# Editing a nanobody against a HicB family antitoxin

The target is a bacterial HicB family antitoxin.

Target sequence: MLKYKEYIGNNIEYDAEGKIFTGEVLGLRTVLTFQGRTPEEVETSFKETIDLYIEMCKQDDVSPERPYSGKFNVRIPPELHREIALQASAEKMSINDWAIKAFEKAVQ

Starting nanobody, numbered sequentially along the chain: QLQLVESGGGLVQAGGSMRLSCAASGTDIANVMGWHRQAPGKQRELVAKIFADVTSYDDSVKGRFTISRDNTKNTVYLQMNSLKVEDTAVYYCAARVLNGRSEEYWGQGTQVTVSS

Computed backbone of the complex, before any changes:
């Protein structure tokens, strides 16, 4: 596991055909990968990839996506969606706040 | 190591559209891909680049050109709409490999000629 600024790199795999190690930056919707043929190249590629990503976002006046932003999408059965909405309403809370409570309980 | 092969250039009338393609092959993974152009007597200039899902465009082509990438074919495309005579140039595909050495690779170029 690699760390640089607030980003985490992992899932490093060897591609035998290209004789190259590849890895990915975790916790982003954007797919960022890094590569190298030695441990040093892999680590340098990880840092270069993060720095370039940040730079390009800045050039476009866009904030770089932070890993694990607290935002993600789920697709759930319509019946479950309805049940969640009814429970949240009964407890006088948003669906979002209801979900936070449920997630906090599940990750204990 | 990368090789870049452009295709899709040619002659087109002003107001028309054209799509350029650039296929990358080799043992390295192109992190950044993009297009540059060089008009006669001018310096080569960046047109568009793509890194992951982040794109950047020269102001002269914003709203008219769109860069996209198909990672399954390792190919980058430049869709050029509302072409102007000023867009006439040799278009070059370029790629950067972020492998600690920041290597750059260039295609041979493809001519785009926009007639009035």
């Amino acid at each position: 596991m690699l760390k640089y600024k607030e980003y985490i790199g992992n899932n490093i795999e060897y591609d035998a055909e290209g004789k190259i190690f590849t890895g990915e930056v975790l916790g982003l919707r954007t797919v960022l990968t890094f590569q190298g043929r030695t441990p040093e190249e892999v680590e340098t590629s990880f840092k270069e990839t993060i720095d370039l990503y940040i730079e390009m976002c800045k050039q476009d006046d866009v904030s770089p996506e932070r890993p694990y932003s607290g935002k993600f999408n789920v697709r759930i059965p319509p019946e479950l969606h309805r049940e969640i909405a009814l429970q949240a309403s009964a407890e006088k809370m948003s669906i979002n706040d209801w979900a936070i409570k449920a997630f906090e309980k599940a990750v204990q | 190591q990368l090789q870049l092969v452009e295709s899709g250039g040619g002659l087109v009338q002003a107001g028309g559209s054209m799509r350029l393609s650039c296929a990358a092959s080799g043992t390295d993974i192109a992190n950044v891909m993009g297009w540059h152009r060089q008009a006669p007597g001018k310096q080569r200039e960046l047109v568009a680049k793509i890194f992951a899902d982040v794109t950047s465009y020269d102001d002269s082509v914003k709203g008219r050109f769109t860069i996209s990438r198909d990672n399954t074919k390792n190919t980058v495309y430049l869709q050029m709409n509302s072409l102007k005579v000023e867009d006439t140039a040799v278009y070059y595909c370029a790629a950067r490999v972020l492998n600690g050495r920041s290597e750059e690779y260039w295609g041979q170029g493809t001519q785009v000629t926009v007639s009035s």

Every structure and binding effect described here is a computational prediction, not a measurement.

## Variant 1

Does editing the binder's threonine 27 to isoleucine, phenylalanine 51 to tyrosine and glycine 100 to asparagine help, hurt or make no difference?

It is predicted to hurt badly, so the starting design remains the baseline. There, Phe51 rests against the target's Leu32, Thr49, Leu52, Tyr53 and Met56, and Gly100's backbone hydrogen-bonds to target Glu48. A hydroxyl may suit that largely greasy patch poorly, but the variant yields no reliable structure to check.

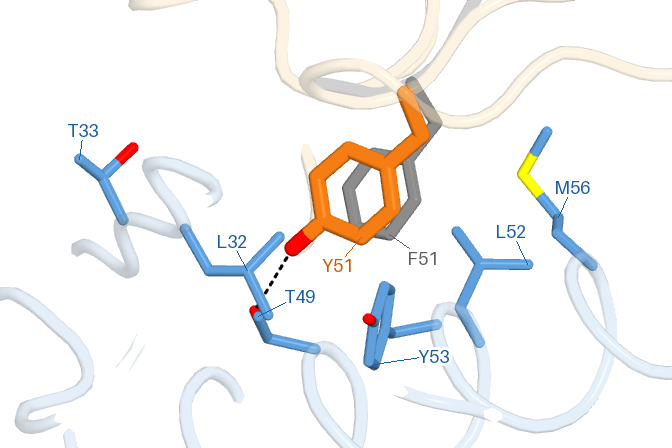
Phenylalanine 51 to tyrosine, with the old side chain gray, the new one orange, and target residues including Leu32, Leu52, Tyr53 and Met56 blue. Dashes in these pictures mark polar contacts in a single prediction; the text follows the consensus of the predictions, so the two can differ.

## Variant 2

With threonine 55 to serine, does the binder still hold the target as well as before?

Yes, about as well, by prediction, and the baseline stays. Thr55 only grazes target Asp60, and serine grazes target Met56 and Asp60, so the lost methyl group probably contributes little.

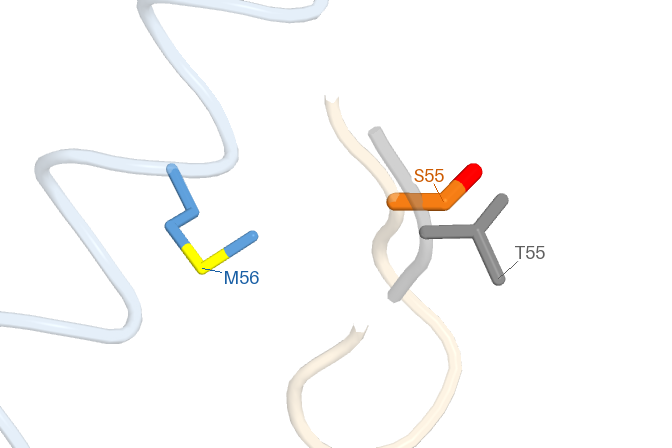
Threonine 55 to serine, beside target Met56.

## Variant 3

Would isoleucine 29 to glutamine, alanine 52 to phenylalanine and serine 56 to glutamate mature the binder's affinity?

No, predicted affinity erodes, and the edits are dropped. The binder sits differently, with Phe52 against target Arg29 and Thr30. Binder position 29 loses its packing and backbone hydrogen bond with target Gln35, while the new glutamate approaches the similarly negative target Asp60. Any of these could contribute.

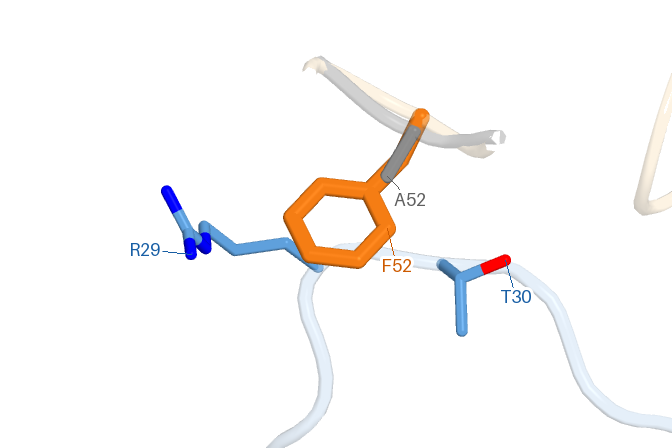
Alanine 52 to phenylalanine near target Arg29 and Thr30, with the old binder overlaid on the new pose.

## Variant 4

Is the nanobody going to bind worse with asparagine 99 to histidine and glycine 100 to leucine?

Yes, modelled binding is worse, so neither edit is kept. In the baseline, Asn99 skims the target's Gln35, Glu41, Ser45 and Glu48, and Gly100's backbone bonds to that last glutamate. Larger residues might distort this stretch of CDR3, the third binding loop, though the variant's placement is too uncertain to tell.

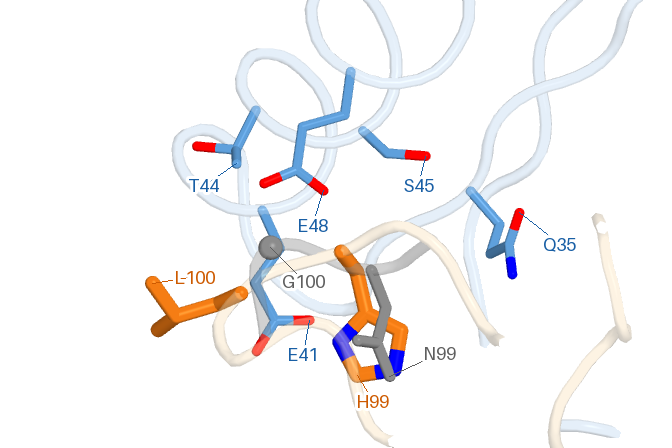
Asparagine 99 to histidine and glycine 100 to leucine, with target Gln35, Glu41, Ser45 and Glu48.

## Variant 5

What does editing the binder's asparagine 99 to lysine do to complex formation?

Complex formation is predicted to be disfavored, and Asn99 stays. Lysine packs against target Gln35 but brings a positive charge near target Arg37. That repulsion plausibly outweighs the packing, even though binder Arg101 is no longer close to the same arginine.

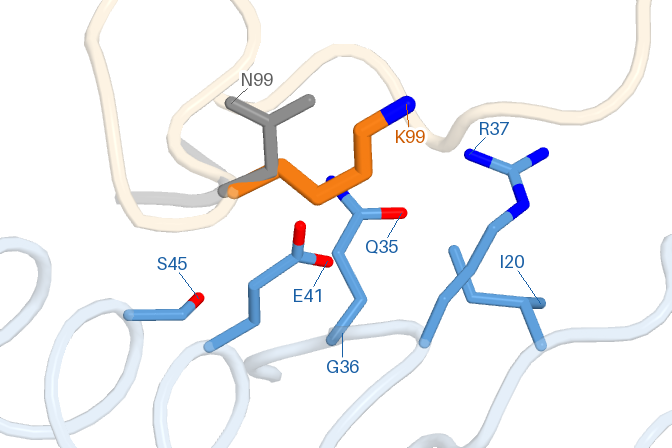
Asparagine 99 to lysine, near target Gln35, Arg37 and Glu41.

## Variant 6

With isoleucine 29 to leucine and asparagine 99 to tyrosine, does the binder retain less affinity than the baseline?

Yes, it is computed to retain less, and the baseline stands. Leu29 keeps the backbone bond to target Gln35 but loses the packing there. Tyr99 spreads over the target's Ile20, Gln35, Gly36 and Arg37, and binder Val32 meets target Leu52. These additions apparently fail to repay the lost packing or the cost of accommodating a ring.

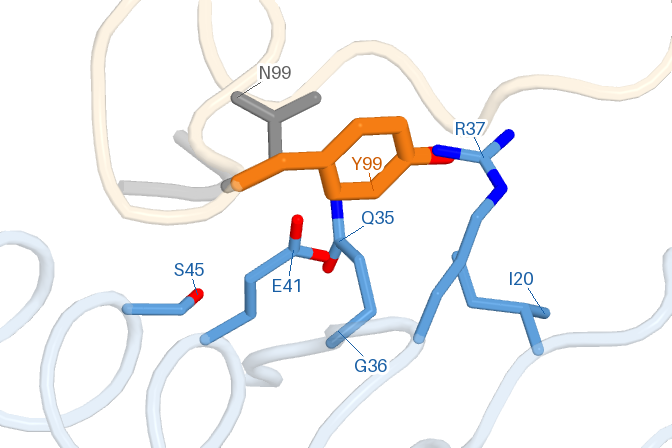
Asparagine 99 to tyrosine, with target Ile20, Gln35, Gly36 and Arg37.

## Variant 7

Are the binder edits isoleucine 29 to valine, glycine 100 to serine and serine 102 to asparagine helpful, harmful or neutral?

Together they are predicted to be harmful and are discarded. Each original residue makes a hydrogen bond: Ile29 to target Gln35, and Gly100 and Ser102 to target Glu48. The edits may disturb these bonds, but no dependable structure emerges to show it.

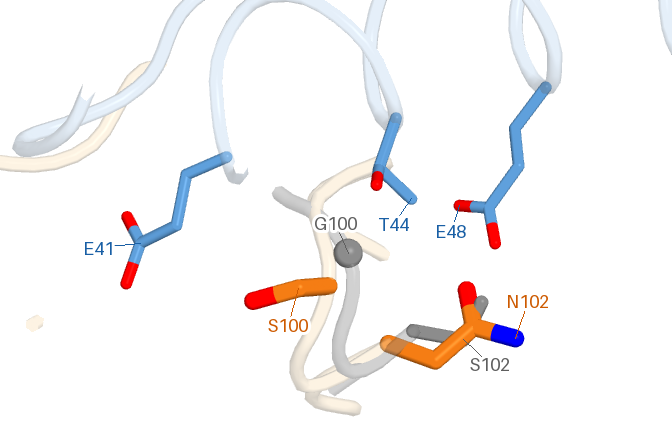
Glycine 100 to serine and serine 102 to asparagine, with target Glu41, Thr44 and Glu48.

## Variant 8

After aspartate 28 to phenylalanine, does the binder hold on as well as before?

Yes, and it is predicted to hold better, becoming the new baseline. Asp28 forms a salt bridge with target Arg37, whereas Phe28 lies against the target's Ile20, Gln35 and Arg37. Binder Thr27 also settles onto target Gly18. Covering the isoleucine and the carbon stems of its polar neighbors is probably worth more than a charge pair that competes with water.

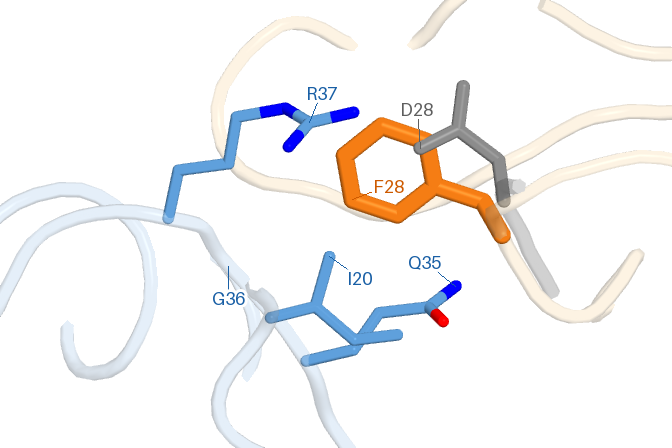
Aspartate 28 to phenylalanine, with target Ile20, Gln35 and Arg37.

## Variant 9

Would the binder edits valine 54 to leucine and serine 56 to lysine count as affinity-maturing?

Yes, predicted affinity rises, and both join the baseline. Leu54 touches target Tyr53 and Met56 just as valine does, and Lys56 only brushes target Met56 and Gln59. The contacts change too little to explain the gain or credit either edit.

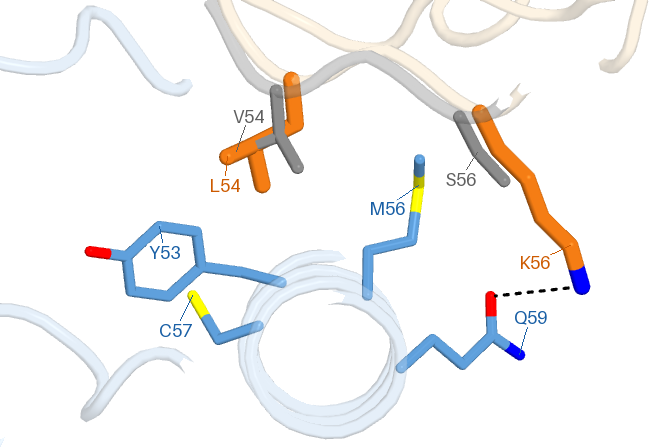
Valine 54 to leucine and serine 56 to lysine, with target Tyr53, Met56 and Gln59.

## Variant 10

Will arginine 101 to lysine make the nanobody bind worse?

No, it is expected to bind about equally, and Arg101 stays. Both side chains form a salt bridge with target Glu41, suggesting that positive charge matters more here than its exact shape.

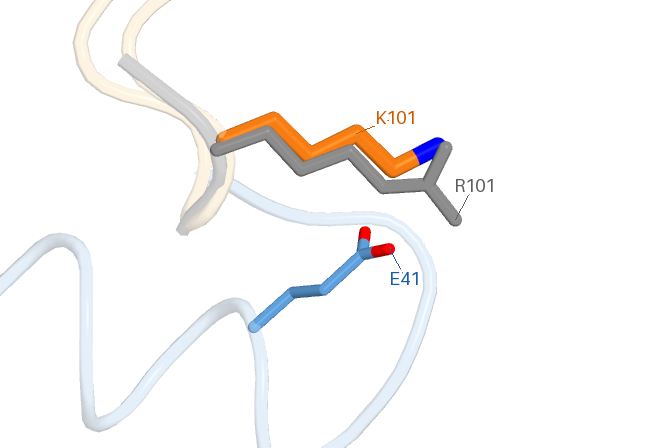
Arginine 101 to lysine, beside target Glu41.

## Variant 11

How do the binder edits isoleucine 29 to methionine, valine 32 to leucine and glycine 100 to glutamate affect complex formation?

It is predicted to be strongly disfavored, so none is kept. Met29 preserves the backbone bond to target Gln35, and binder Leu32 gains packing against target Leu52. Binder Asn31, however, switches its hydrogen bond from target Gln35 to the backbone of target Thr33. Glu100 merely skims target Glu40 and Thr44, and its charge may be unwelcome beside this acidic helix. Uncharged replacements also appear in poorer variants, so losing glycine's compactness and flexibility could matter too.

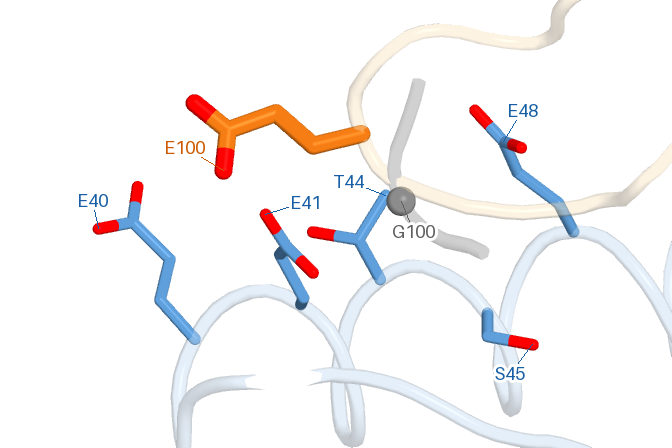
Glycine 100 to glutamate, with target Glu40, Glu41, Thr44 and Glu48.

## Variant 12

With asparagine 31 to aspartate, leucine 54 to phenylalanine and arginine 96 to leucine, does the binder retain less affinity than the baseline?

No, it is predicted to have more, and it becomes the baseline. Phe54 extends beyond target Tyr53 and Met56 to reach Cys57 and Asp60. Binder Lys56 now presses against target Met56 and forms a salt bridge with target Asp60, while binder Leu98 gains packing with target Glu48. Binder Phe51 and Asp53 lose their packing with target Thr49 and Thr30, respectively.

Asp31 keeps the hydrogen bond to target Gln35, and binder position 96 makes no lasting contact either way. Fuller coverage of the target helix is a plausible explanation, but no edit is tested alone.

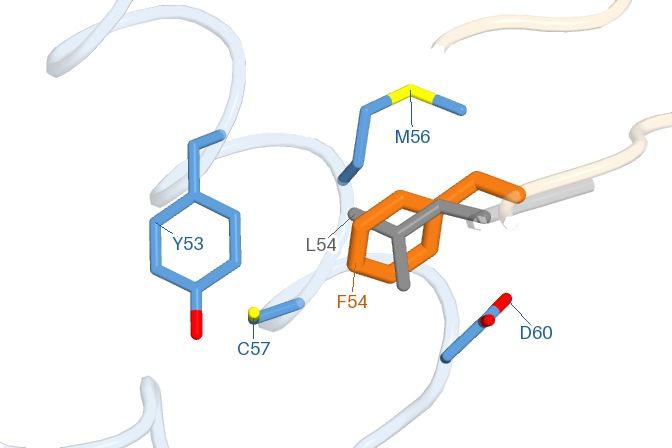
Leucine 54 to phenylalanine, with target Tyr53, Met56, Cys57 and Asp60.

## Variant 13

Do phenylalanine 54 to methionine, leucine 98 to alanine and serine 102 to arginine help the binder, hurt it or neither?

They hurt predicted binding greatly and are dropped. Met54 gives up the ring's packing with target Cys57 and Asp60. Ala98 keeps the backbone bond to target Ser45 but no longer covers target Thr49 and Leu52. Arg102 replaces a hydrogen bond with salt bridges to target Glu48 and Glu55, yet these and other new contacts seem unable to offset the thinner packing.

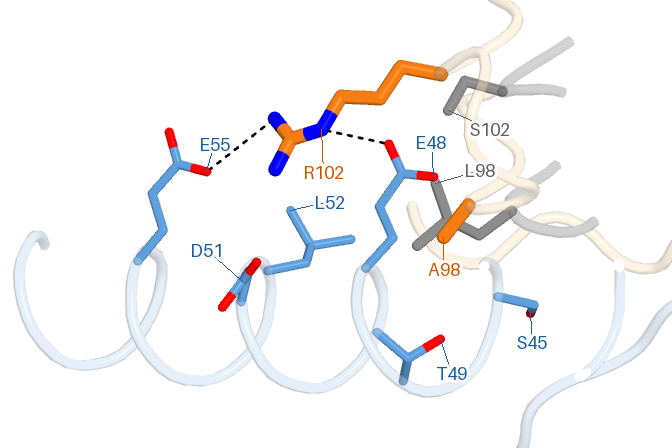
Leucine 98 to alanine and serine 102 to arginine, with target Glu48, Thr49, Leu52 and Glu55.

## Variant 14

Does the binder grip the target just as well with threonine 27 to tryptophan and valine 32 to asparagine?

No, its modelled grip is much weaker, and the baseline is unchanged. Trp27 lies against target Asp15, Glu17 and Gly18 but leaves target Ile20. Asn32, like valine, only grazes target Leu52, though it brings a polar group to that greasy spot. Binder Ser102 loses its bond to target Glu48, and binder Lys56 its packing with target Gln59. New polar links to target Thr33 and Arg37 apparently do not compensate.

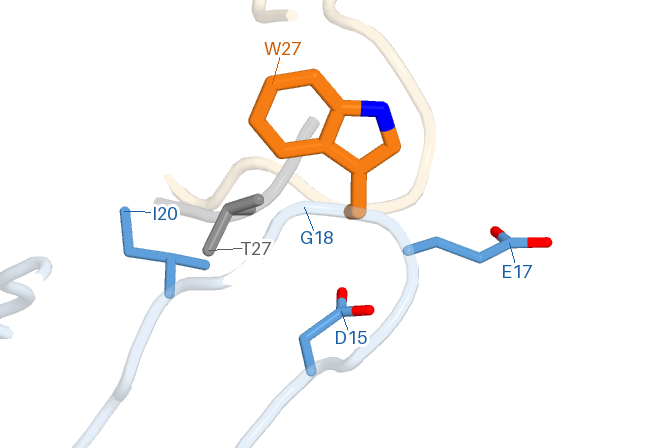
Threonine 27 to tryptophan near target Asp15, Glu17, Gly18 and Ile20, with the old binder overlaid on the new pose.

## Variant 15

Is asparagine 99 to isoleucine an affinity-maturing edit for the binder?

No, computed affinity falls, and Asn99 stays. Isoleucine packs against target Gln35, but binder Arg101 and Ser102 lose their links to target Glu41 and Glu48, and binder Thr27 slips off target Ile20. Since charged and greasy replacements both fare worse, the smaller, neutral asparagine may simply fit this loop better.

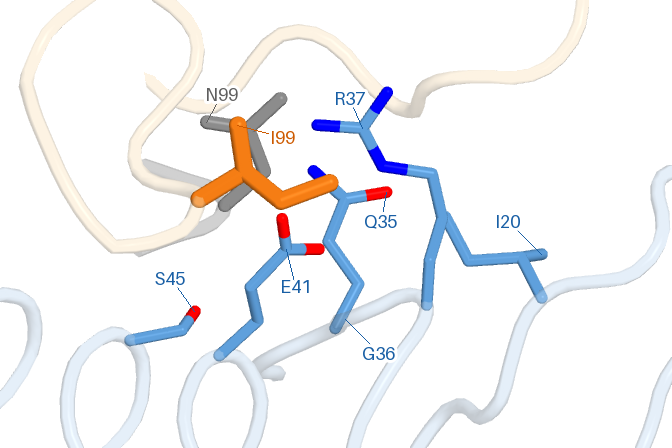
Asparagine 99 to isoleucine, with target Ile20, Gln35, Arg37 and Glu41.

## Variant 16

Will the nanobody bind worse with threonine 27 to glutamine, alanine 52 to phenylalanine and leucine 98 to histidine?

Yes, far worse by prediction, so the baseline stands. Gln27 hydrogen-bonds to target Arg37 and the backbone of target Gly18. Phe52 meets target Leu32 and Thr33, while binder Phe51 loses its packing with that leucine. His98, like alanine earlier, keeps the bond to target Ser45 but gives up target Thr49 and Leu52. Lost hydrophobic packing is a likely cause, though the edits cannot be separated.

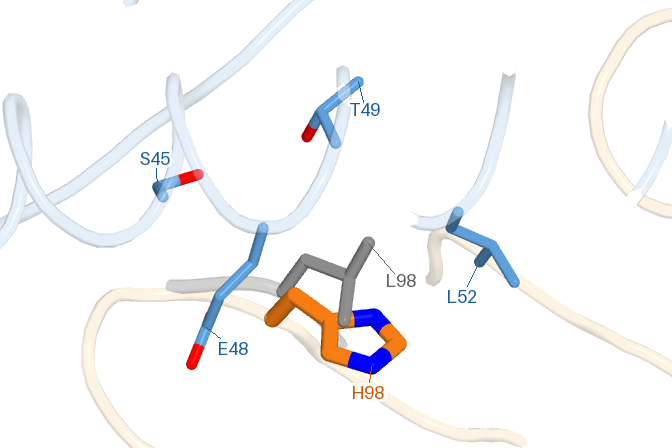
Leucine 98 to histidine, with target Ser45, Glu48, Thr49 and Leu52.

## What does this target want from a binder?

The best design is variant 12, predicted to bind far better than the start, with a confidently modelled interface. Its net edits are aspartate 28 to phenylalanine, asparagine 31 to aspartate, valine 54 to phenylalanine, serine 56 to lysine and arginine 96 to leucine.

Final sequence: QLQLVESGGGLVQAGGSMRLSCAASGTFIADVMGWHRQAPGKQRELVAKIFADFTKYDDSVKGRFTISRDNTKNTVYLQMNSLKVEDTAVYYCAALVLNGRSEEYWGQGTQVTVSS

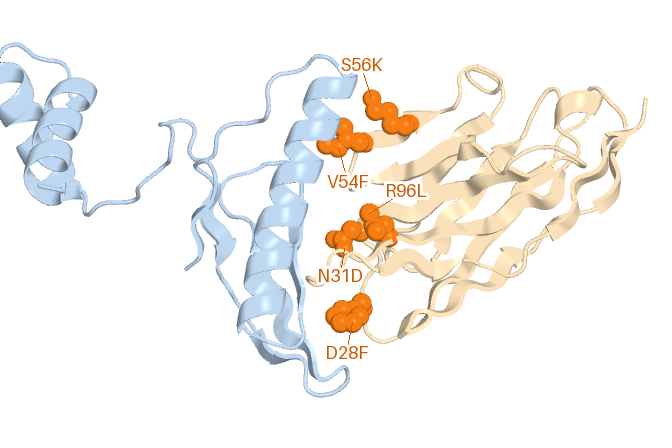
The final complex, with the target pale blue, the binder pale orange and side chains that differ from the start as orange spheres.

The predictions favor large hydrophobic side chains on two surfaces. Binder Phe28 covers target Ile20, Gln35 and Arg37, while binder Phe51, Phe54 and Leu98 cover the target helix around Leu52, Tyr53 and Met56.

Around these, they favor matched polar partners. The binder's Asp31 and Ile29 backbone bond to target Gln35, and its Ser102 to target Glu48. Binder Lys56 pairs with target Asp60, and either arginine or lysine at binder position 101 pairs with target Glu41.

They disfavor bulkier residues at binder position 99. On the weaker evidence of combined edits, they also favor keeping the binder's Thr27, Ile29, Val32, Ala52, Leu98 and Gly100, and avoiding new contacts that come at the expense of packing on the helix.